Shaping an antibody against an IclR-type helix-turn-helix protein

Let's begin with a lysine. It sits on a helix of our target, an HTH iclR-type domain-containing protein, and our starting antibody Fv surrounds it with acidic side chains. Every structure and outcome here comes from a model, and none from an experiment.

The target: MNWLDRLSVRELRALRFLREKPQGASLKEISDSLGIPPSSAHGLMQKLLALNLVDKNGQGKYYLTKAGEQVLEKIGAIITG

The starting design: VH: EVQLLESGGGLVQPGGSLRLSCAASGFTVSTNYVAWVRQAPGKGLEWVSRINGDSGNTHYADSVKGRFTISRDNSKNTLYLQMNSLRAEDTAVYYCAGEEPIYNPRRGYYDPQPLEHWGQGTLVTVSS VL: DIQMTQSPSSLSASVGDRVTITCRASQSIEDDLAWYQQKPGKAPKLLIYKASTLQTGVPSRFSGSGSGTEFSLTISGLQPDDFATYYCQQYLLAFLTFGQGTKVEIK

Predicted structure:
């Protein structure tokens, strides 16, 4: 799967932000980090949930899945290569 | 001892609807991952849908998106599959299966887990 | 989606033989691979997870190996009870994907 064709810059920034938050992040924290409205952050998270690159716990915190970490590793390798 | 028991299968016409149930004991539907897997006669296993017990997030196979809905009733410890707009290719034995999430404290997320527990299946036949 | 391809689709072997079934993933799944055994008229049974870890109660004649995209299931000293169909499955993604199955027949 070619993630560079399927993910926007904002989506990648959200994944990078979540990598730094192993305890998870609220929608507000994601919204604030990316500098976008909460409704935009929600839509962005819905896409990432649907792709299984993030998941959400019972307290509404978002966290990076193992697949999400793989995507960031592959993109990091492309940048440094 | 974990037991998963499917019910609700039967004969239905194309375009019809059916609701499958999976009653669980020794396995808590509200905190675990639960899935439906189907097998057409003489064919292999095909994953249908999964619900995350913690968050209630759902995922569907493309072949059933928009037609099937996975849900649960935590007070009855029961998983459901609502099947609408049924087609002949939906004819299969439907299995309920479960996975117990394991938190990875090093990574801060749940490790992916295999389908450890399976029911015995219920047959759905879609025929004119 | 991650496609899983098993080989062979069927095989025949004698009791006591060593048989190997292979499974290839269309992209890396690291070691998030399971093997299931299914006998006629029964639900699948988990044999191996994390590519190589035996599920509790599974005989030691079963072993798994591989990582990334290529995996194998080996049965050392095939027994009559091992007549079944075997499936590999990736579980890295929530969109679980099974191989098409390998039927093992005892001569």
């Amino acid at each position: 799967m070619n993630w560079l064709d399927r993910l926007s810059v904002r989506e990648l920034r959200a994944l990078r932000f979540l990598r730094e938050k192993p305890q998870g992040a609220s929608l507000k924290e994601i919204s604030d980090s990316l500098g976008i409205p909460p409704s935009s952050a929600h839509g962005l998270m819905q896409k990432l949930l649907a792709l299984n690159l993030v998941d959400k716990n019972g307290q509404g915190k978002y966290y990076l899945t193992k697949a999400g970490e793989q995507v960031l590793e592959k993109i990091g390798a492309i940048i440094t290569g | 001892e974990v037991q998963l028991l499917e019910s609700g299968g039967g004969l239905v016409q194309p375009g019809g609807s059916l609701r499958l149930s999976c009653a669980a004991s020794g396995f808590t539907v509200s905190t675990n991952y639960v899935a439906w897997v189907r097998q057409a006669p003489g064919k292999g296993l095909e994953w249908v849908s999964r619900i995350n017990g913690d968050s209630g997030n759902t995922h569907y196979a493309d072949s059933v998106k928009g037609r099937f809905t996975i849900s649960r009733d935590n007070s009855k410890n029961t998983l459901y599959l609502q099947m609408n707009s049924l087609r002949a290719e939906d004819t299969a034995v439907y299995y309920c299966a479960g996975e117990e999430p394991i938190y990875n404290p090093r990574r801060g997320y749940y490790d992916p887990q295999p389908l450890e527990h399976w029911g015995q299946g219920t047959l759905v036949t879609v025929s004119s | 989606d991650i496609q899983m391809t098993q080989s062979p689709s069927s095989l025949s072997a004698s009791v006591g033989d060593r048989v190997t079934i292979t499974c290839r993933a269309s992209q890396s799944i690291e070691d998030d691979l399971a093997w299931y055994q299914q006998k006629p008229g029964k639900a699948p049974k988990l044999l191996i997870y994390k590519a190589s870890t035996l599920q509790t109660g599974v005989p030691s004649r079963f072993s798994g190996s591989g990582s990334g995209t290529e995996f194998s299931l080996t049965i050392s000293g095939l027994q009559p009870d091992d007549f079944a169909t075997y499936y590999c499955q990736q579980y890295l993604l929530a969109f679980l994907t099974f191989g098409q199955g390998t039927k093992v027949e005892i001569k």

H: and L: mark the antibody's heavy and light chains, each numbered sequentially, and unprefixed residues are the target's. Our lysine is Lys66, salt-bridged to L:Glu30, L:Asp31 and L:Asp32. Elsewhere, CDR-H2 meets the strand from Asp55 to Asn57, CDR-H3 covers Tyr63 and reaches Glu69, and CDR-L3 rests against Leu51 and Asn52. Each trial modifies the best design so far, the incumbent, and is compared with it.

Trial 1. H:His59→Gly, in CDR-H2, is predicted to bind about as well as the starting design, which stays. The histidine's hydrogen bond to the Leu49 backbone disappears, and glycine only grazes Ala50. New contacts, from H:Asn52 to Asn52 and from L:Gln27 to Met1, may compensate.

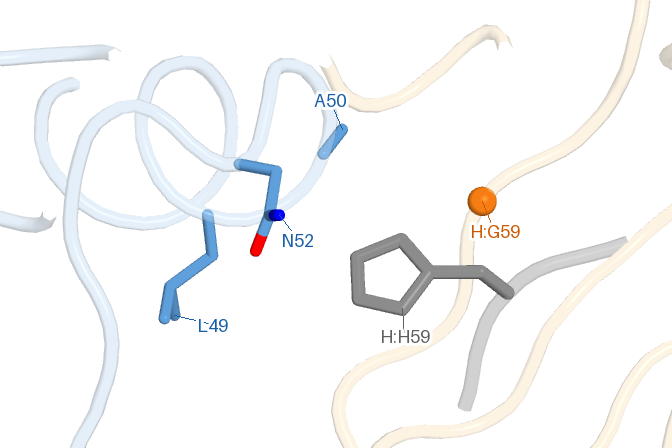
H:His59→Gly near Leu49, Ala50 and Asn52, with the old side chain gray, the new one orange and target residues blue. Here and below, any dashes link polar atoms that lie close in one sampled model; the text follows the consensus of the predictions, so the two can differ.

Trial 2. H:Tyr33→Gly/H:Arg107→Asp, in CDR-H1 and CDR-H3, underperforms in silico. The tyrosine hydrogen-bonds to Asp55 and the arginine pairs with Glu69, whereas the variant cannot be placed reliably. Putting an acid opposite Glu69 plausibly causes repulsion, but we cannot separate the two replacements.

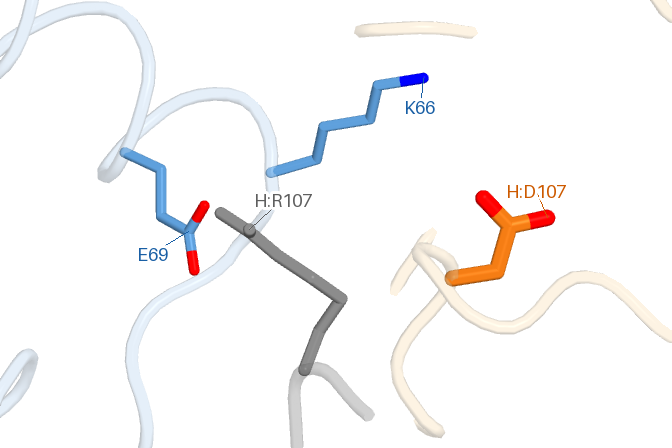
H:Arg107→Asp near Lys66 and Glu69, with the variant laid onto the earlier pose.

Trial 3. With H:Ser55→Asp/H:Tyr109→Thr, in CDR-H2 and CDR-H3, the antibody is predicted to bind worse. The serine touches Lys56, and the tyrosine spreads across Tyr63, Thr65, Lys66 and Glu69. Threonine may be too short for that surface, though the variant's pose is too uncertain to tell.

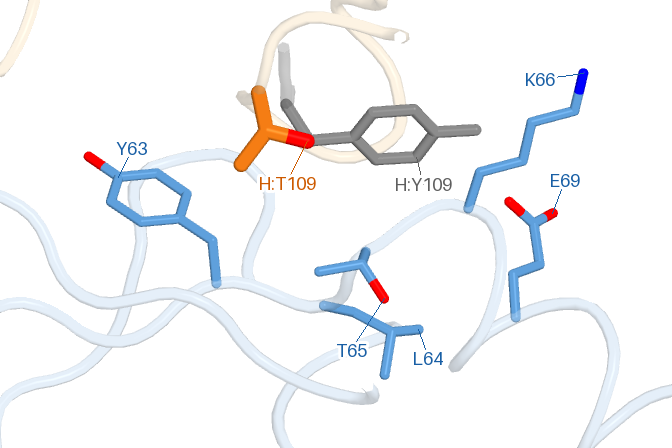
H:Tyr109→Thr beside the stretch from Tyr63 to Lys66, and Glu69.

Trial 4. H:Tyr33→Pro/H:Tyr103→Met, in CDR-H1 and CDR-H3, performs about level in silico, so the incumbent stands. We lose the hydrogen bond to Asp55 and a faint touch on Pro22 and Gln23, and neither new residue holds a contact. Meanwhile H:Tyr109 trades Thr65, Lys66 and Glu69 for Gln23 and Asn57, perhaps offsetting the loss.

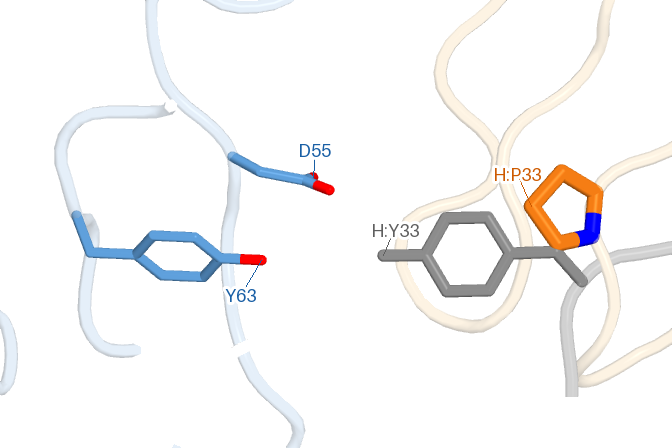
H:Tyr33→Pro near Asp55 and Tyr63.

Trial 5. H:Tyr109→Arg outperforms the starting design in silico and becomes the incumbent. The arginine gives up the ring's broad coverage, keeps Tyr63 and hydrogen-bonds to the Pro22 backbone. A long hydrogen-bond donor seems well suited to reaching that loop. The pose also shifts: H:Arg107 finds the Leu64 backbone and H:Asn57 the Lys56 backbone, while H:Asn52 releases Asp55.

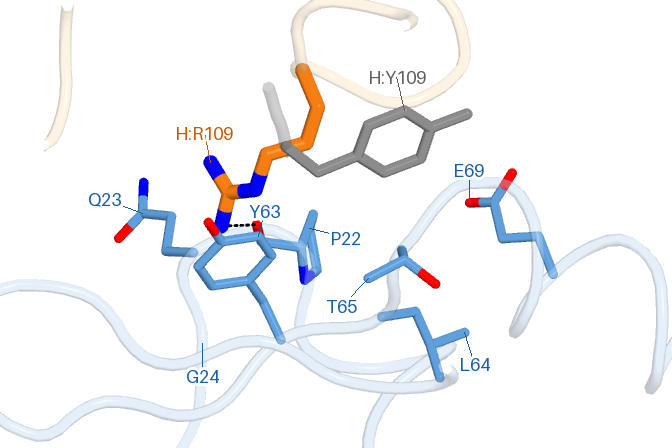
H:Tyr109→Arg among Pro22, Gln23, Tyr63, Leu64 and Glu69.

Trial 6. H:Asn57→Ile, in CDR-H2, is predicted to bind far better, and we carry it forward. Asparagine's hydrogen bonds to Asp55 and the Lys56 backbone give way to packing against Leu49 and Lys56. A leucine and a lysine's hydrocarbon stem probably make good company for isoleucine. The pose moves again, and H:Tyr33 and H:Asn52 take over bonding to Asp55, so that acid keeps polar partners.

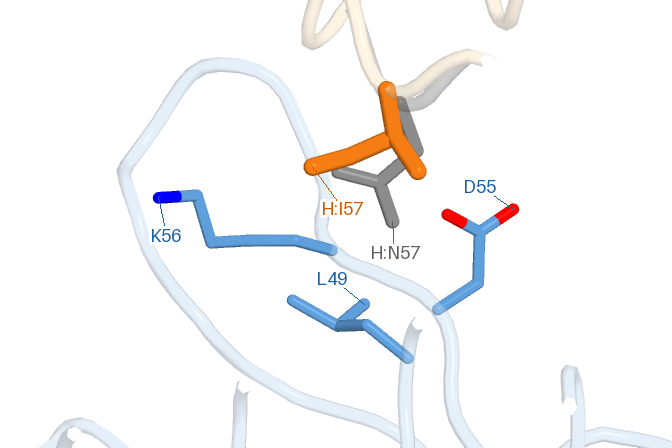
H:Asn57→Ile near Leu49, Asp55 and Lys56, with the old binder laid onto the new pose.

Trial 7. H:Tyr33→Val/L:Lys50→Tyr, the latter in CDR-L2, underperforms by a wide margin in silico. Valine cannot reproduce the tyrosine's hydrogen bonds to Asp55 and Tyr63, and CDR-H2 lets go of the Lys56 backbone. The new tyrosine removes a positive charge near Lys66 but finds no lasting contact. H:Tyr33 may matter more in this pose than in trial 4, though either replacement could be responsible.

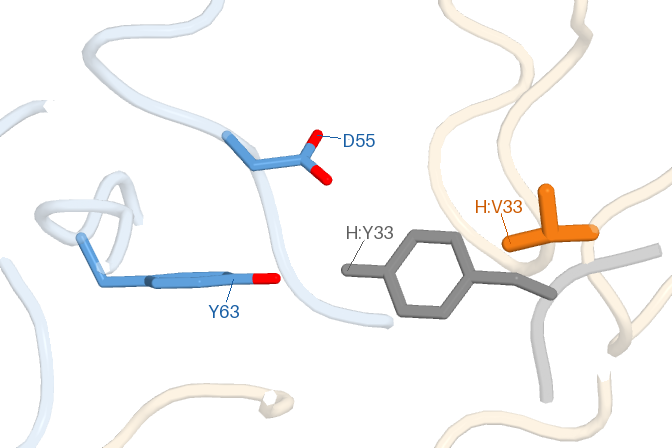
H:Tyr33→Val near Asp55 and Tyr63.

Trial 8. For H:Arg109→Pro, predicted binding is far worse. In the incumbent's present pose, the arginine hydrogen-bonds to the backbone of Leu18 and Arg19, lies against Pro22 and Leu64, and forms a salt bridge with Glu69. Proline touches only Tyr63. It lacks the reach, charge and donors, which likely explains the drop, and it may also constrain the loop.

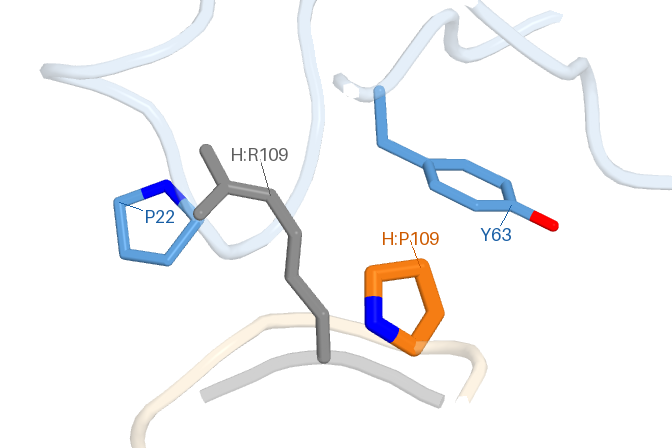
H:Arg109→Pro near Pro22 and Tyr63, with the old binder laid onto the new pose.

Trial 9. L:Ala94→Gln, in CDR-L3, is predicted to bind much worse. The alanine nestles against Asn52 and hydrogen-bonds to it through its own backbone. With glutamine, no dependable pose emerges. Such a close backbone approach may leave little room for a longer side chain.

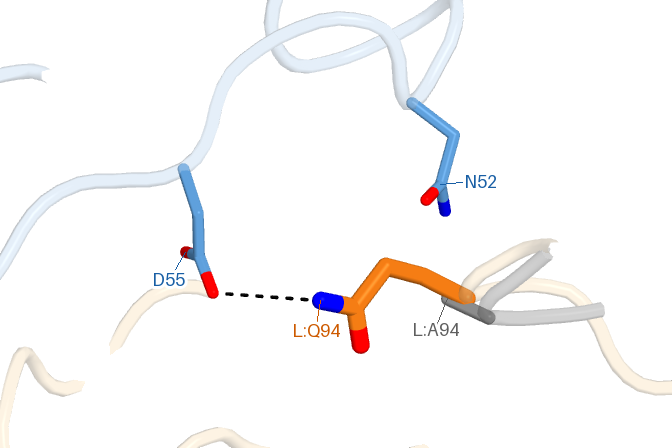
L:Ala94→Gln near Asn52 and Asp55.

Trial 10. L:Glu30→Tyr/L:Leu92→Trp, in CDR-L1 and CDR-L3, outperforms in silico, giving us a new incumbent. The glutamate pairs with Lys66 but also sits near the like-charged Glu73; tyrosine drops both interactions and leans on Gln70. Where leucine meets Lys66 and Ala67, tryptophan covers Trp3, Ala67, Gln70 and Val71 and hydrogen-bonds to Gln70. Wider nonpolar coverage and less repulsion could both contribute.

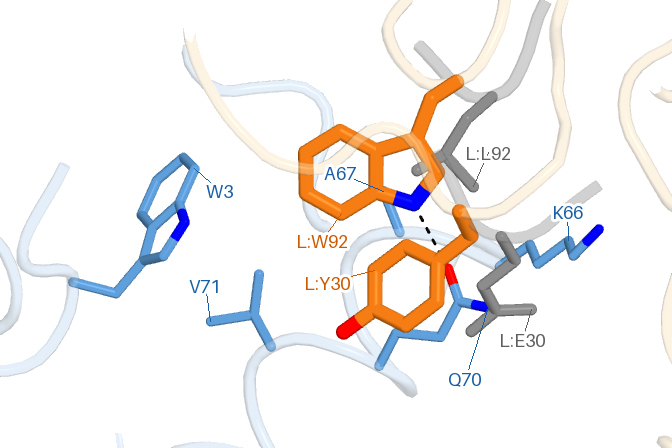
L:Leu92→Trp and L:Glu30→Tyr among Trp3, Lys66, Ala67, Gln70 and Val71.

Trial 11. H:Asp54→Asn/L:Lys50→Arg, in CDR-H2 and CDR-L2, is predicted to bind far worse. The aspartate hydrogen-bonds to the Gly58 backbone, while asparagine merely brushes Asn57 and Gly58. The lysine lies near Lys66, and arginine makes no stable contact. Further away, L:Phe95 leaves Leu51. Both replacements look mild, and these contacts only partly explain so large an effect.

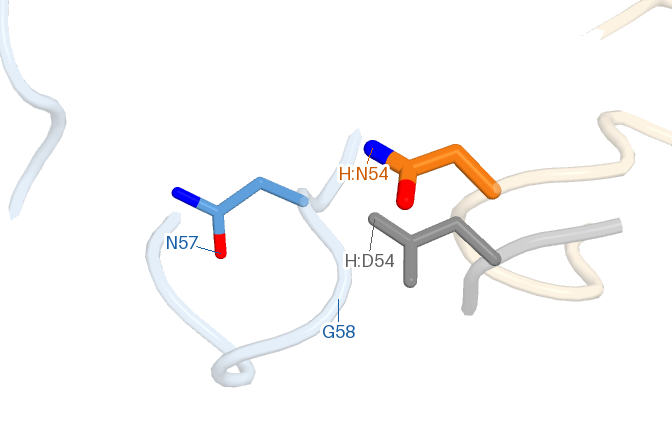
H:Asp54→Asn near Asn57 and Gly58.

Trial 12. In silico, L:Ala94→Tyr heavily underperforms the incumbent. Alanine's backbone hydrogen bond and snug fit with Asn52 are lost, and the ring only skims Arg6, Ala50 and Asn52. Taken with glutamine, this suggests that the position needs to be small, whether the alternative is polar or aromatic.

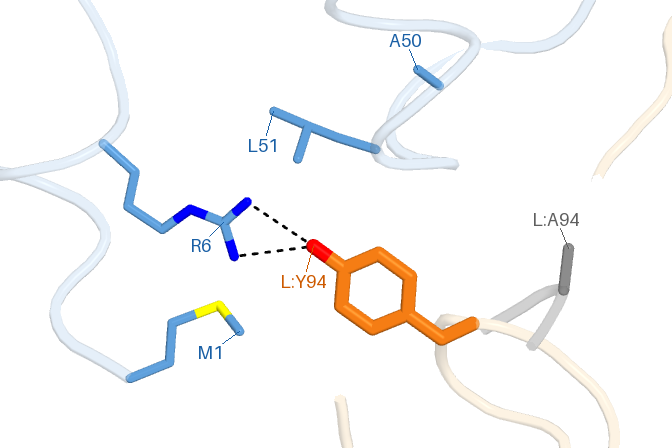
L:Ala94→Tyr near Met1, Arg6, Ala50 and Leu51, with the old binder laid onto the new pose.

Trial 13. Next door, L:Phe95→Val is predicted to bind far worse. Phenylalanine rests on Leu51, while the shorter valine meets Asn52 instead. The pose shifts, and H:Tyr33 and H:Asn52 both lose Asp55. The ring's hydrophobic contact may therefore help position the heavy chain too.

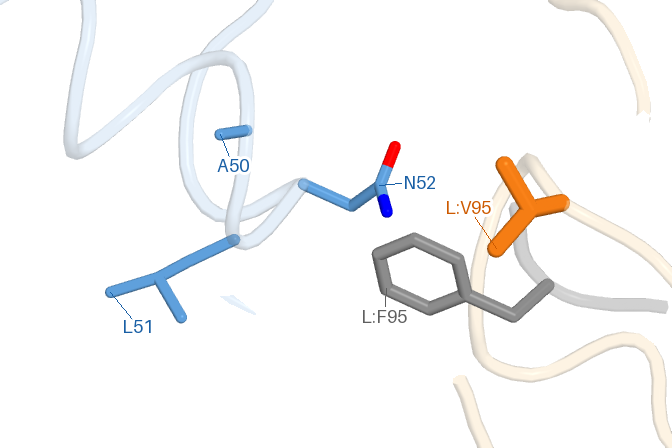
L:Phe95→Val near Ala50, Leu51 and Asn52.

Trial 14. H:Asp111→Phe, in CDR-H3, underperforms sharply in silico. The aspartate makes only glancing contact with Lys66, yet the variant has no trustworthy pose. The contacts do not explain this, though the acid might support the loop's shape or complement the lysine's charge.

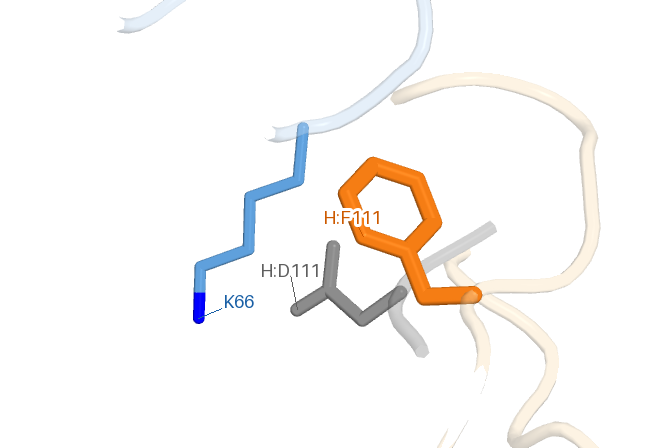
H:Asp111→Phe near Lys66.

Trial 15. H:Pro101→Lys/L:Tyr30→Thr, in CDR-H3 and CDR-L1, is predicted to bind better and takes over as incumbent. The proline has no steady partner, whereas lysine reaches out to hydrogen-bond with Tyr63. Threonine exchanges tyrosine's packing against Gln70 for a hydrogen bond to Lys66. H:Tyr110 also settles against Tyr63, although L:Trp92 loses Val71. Either new bond may help, and the credit belongs to the pair.

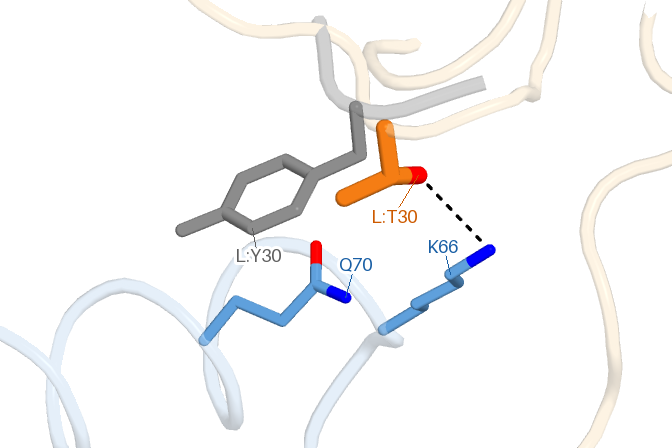
L:Tyr30→Thr near Lys66 and Gln70.

Trial 16. H:Arg50→Ser/H:Asn52→Ser, both in CDR-H2, leaves the antibody predicted to bind much worse. The arginine hardly reaches the target's Asn52, but H:Asn52 hydrogen-bonds to Asp55 and the Lys56 backbone. The variant cannot be positioned with confidence. Serine may be too short to hold that strand, or the arginine may play a supporting role.

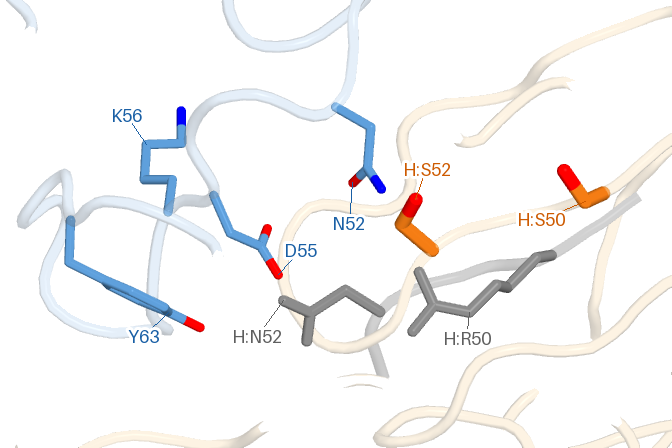
H:Asn52→Ser and H:Arg50→Ser near Asn52, Asp55, Lys56 and Tyr63.

Trial 17. H:Ile57→Leu/H:Arg109→Val greatly underperforms in silico. Leucine keeps Leu49 but trades Lys56 for Asp55. Valine abandons arginine's contacts with the Arg19 backbone and Pro22, and sits against Thr65 and Lys66, while L:Thr30 loses its bond to Lys66. Trial 8 makes the missing arginine a likely cause, but leucine is not tested alone.

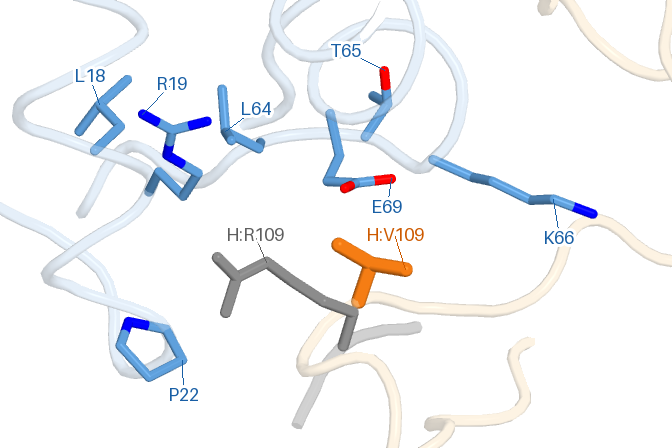
H:Arg109→Val among Leu18, Arg19, Pro22, Leu64, Lys66 and Glu69.

The best design overall is the one from trial 15, carrying H:Asn57→Ile/H:Pro101→Lys/H:Tyr109→Arg/L:Glu30→Thr/L:Leu92→Trp. It is predicted to bind far better than the start, with a confidently modelled interface.

Its sequence: VH: EVQLLESGGGLVQPGGSLRLSCAASGFTVSTNYVAWVRQAPGKGLEWVSRINGDSGITHYADSVKGRFTISRDNSKNTLYLQMNSLRAEDTAVYYCAGEEKIYNPRRGRYDPQPLEHWGQGTLVTVSS VL: DIQMTQSPSSLSASVGDRVTITCRASQSITDDLAWYQQKPGKAPKLLIYKASTLQTGVPSRFSGSGSGTEFSLTISGLQPDDFATYYCQQYWLAFLTFGQGTKVEIK

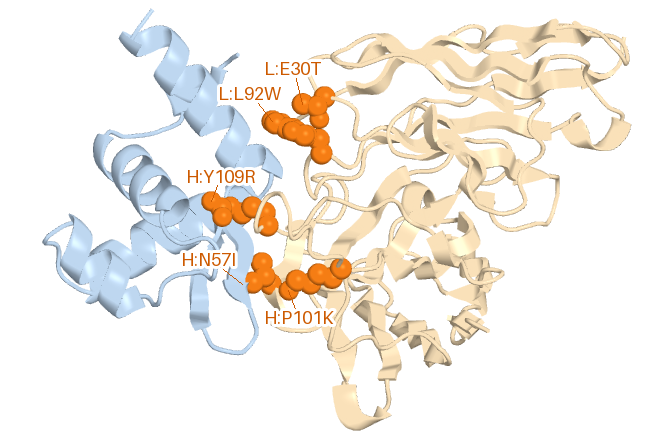
The whole final complex, with the target pale blue, the binder pale orange and side chains that differ from the start as orange spheres.

So what does this target want? The predictions favor nonpolar side chains on its nonpolar patches: H:Ile57 against Leu49 and the stem of Lys56, L:Phe95 against Leu51 and, on evidence from a paired replacement, L:Trp92 against Trp3 and Ala67. They favor a long, positive donor, H:Arg109, reaching the backbone around Arg19, and a small residue, L:Ala94, against Asn52.

Polar partners complete the modelled interface, though none is tested alone. H:Tyr33, H:Asn52 and H:Asp54 hold the stretch from Asp55 to Gly58, H:Lys101 bonds to Tyr63, and H:Arg107 pairs with Glu69. Our opening lysine, Lys66, keeps L:Asp31 and L:Asp32, with neutral L:Thr30 alongside.

The predictions argue against bulk at L:Ala94, shortening H:Arg109 or L:Phe95, and an aromatic ring in place of H:Asp111. Even the apparent charge clash between L:Lys50 and Lys66 deserves caution, since both variants that replace that residue, each with a second change, are predicted to bind far worse.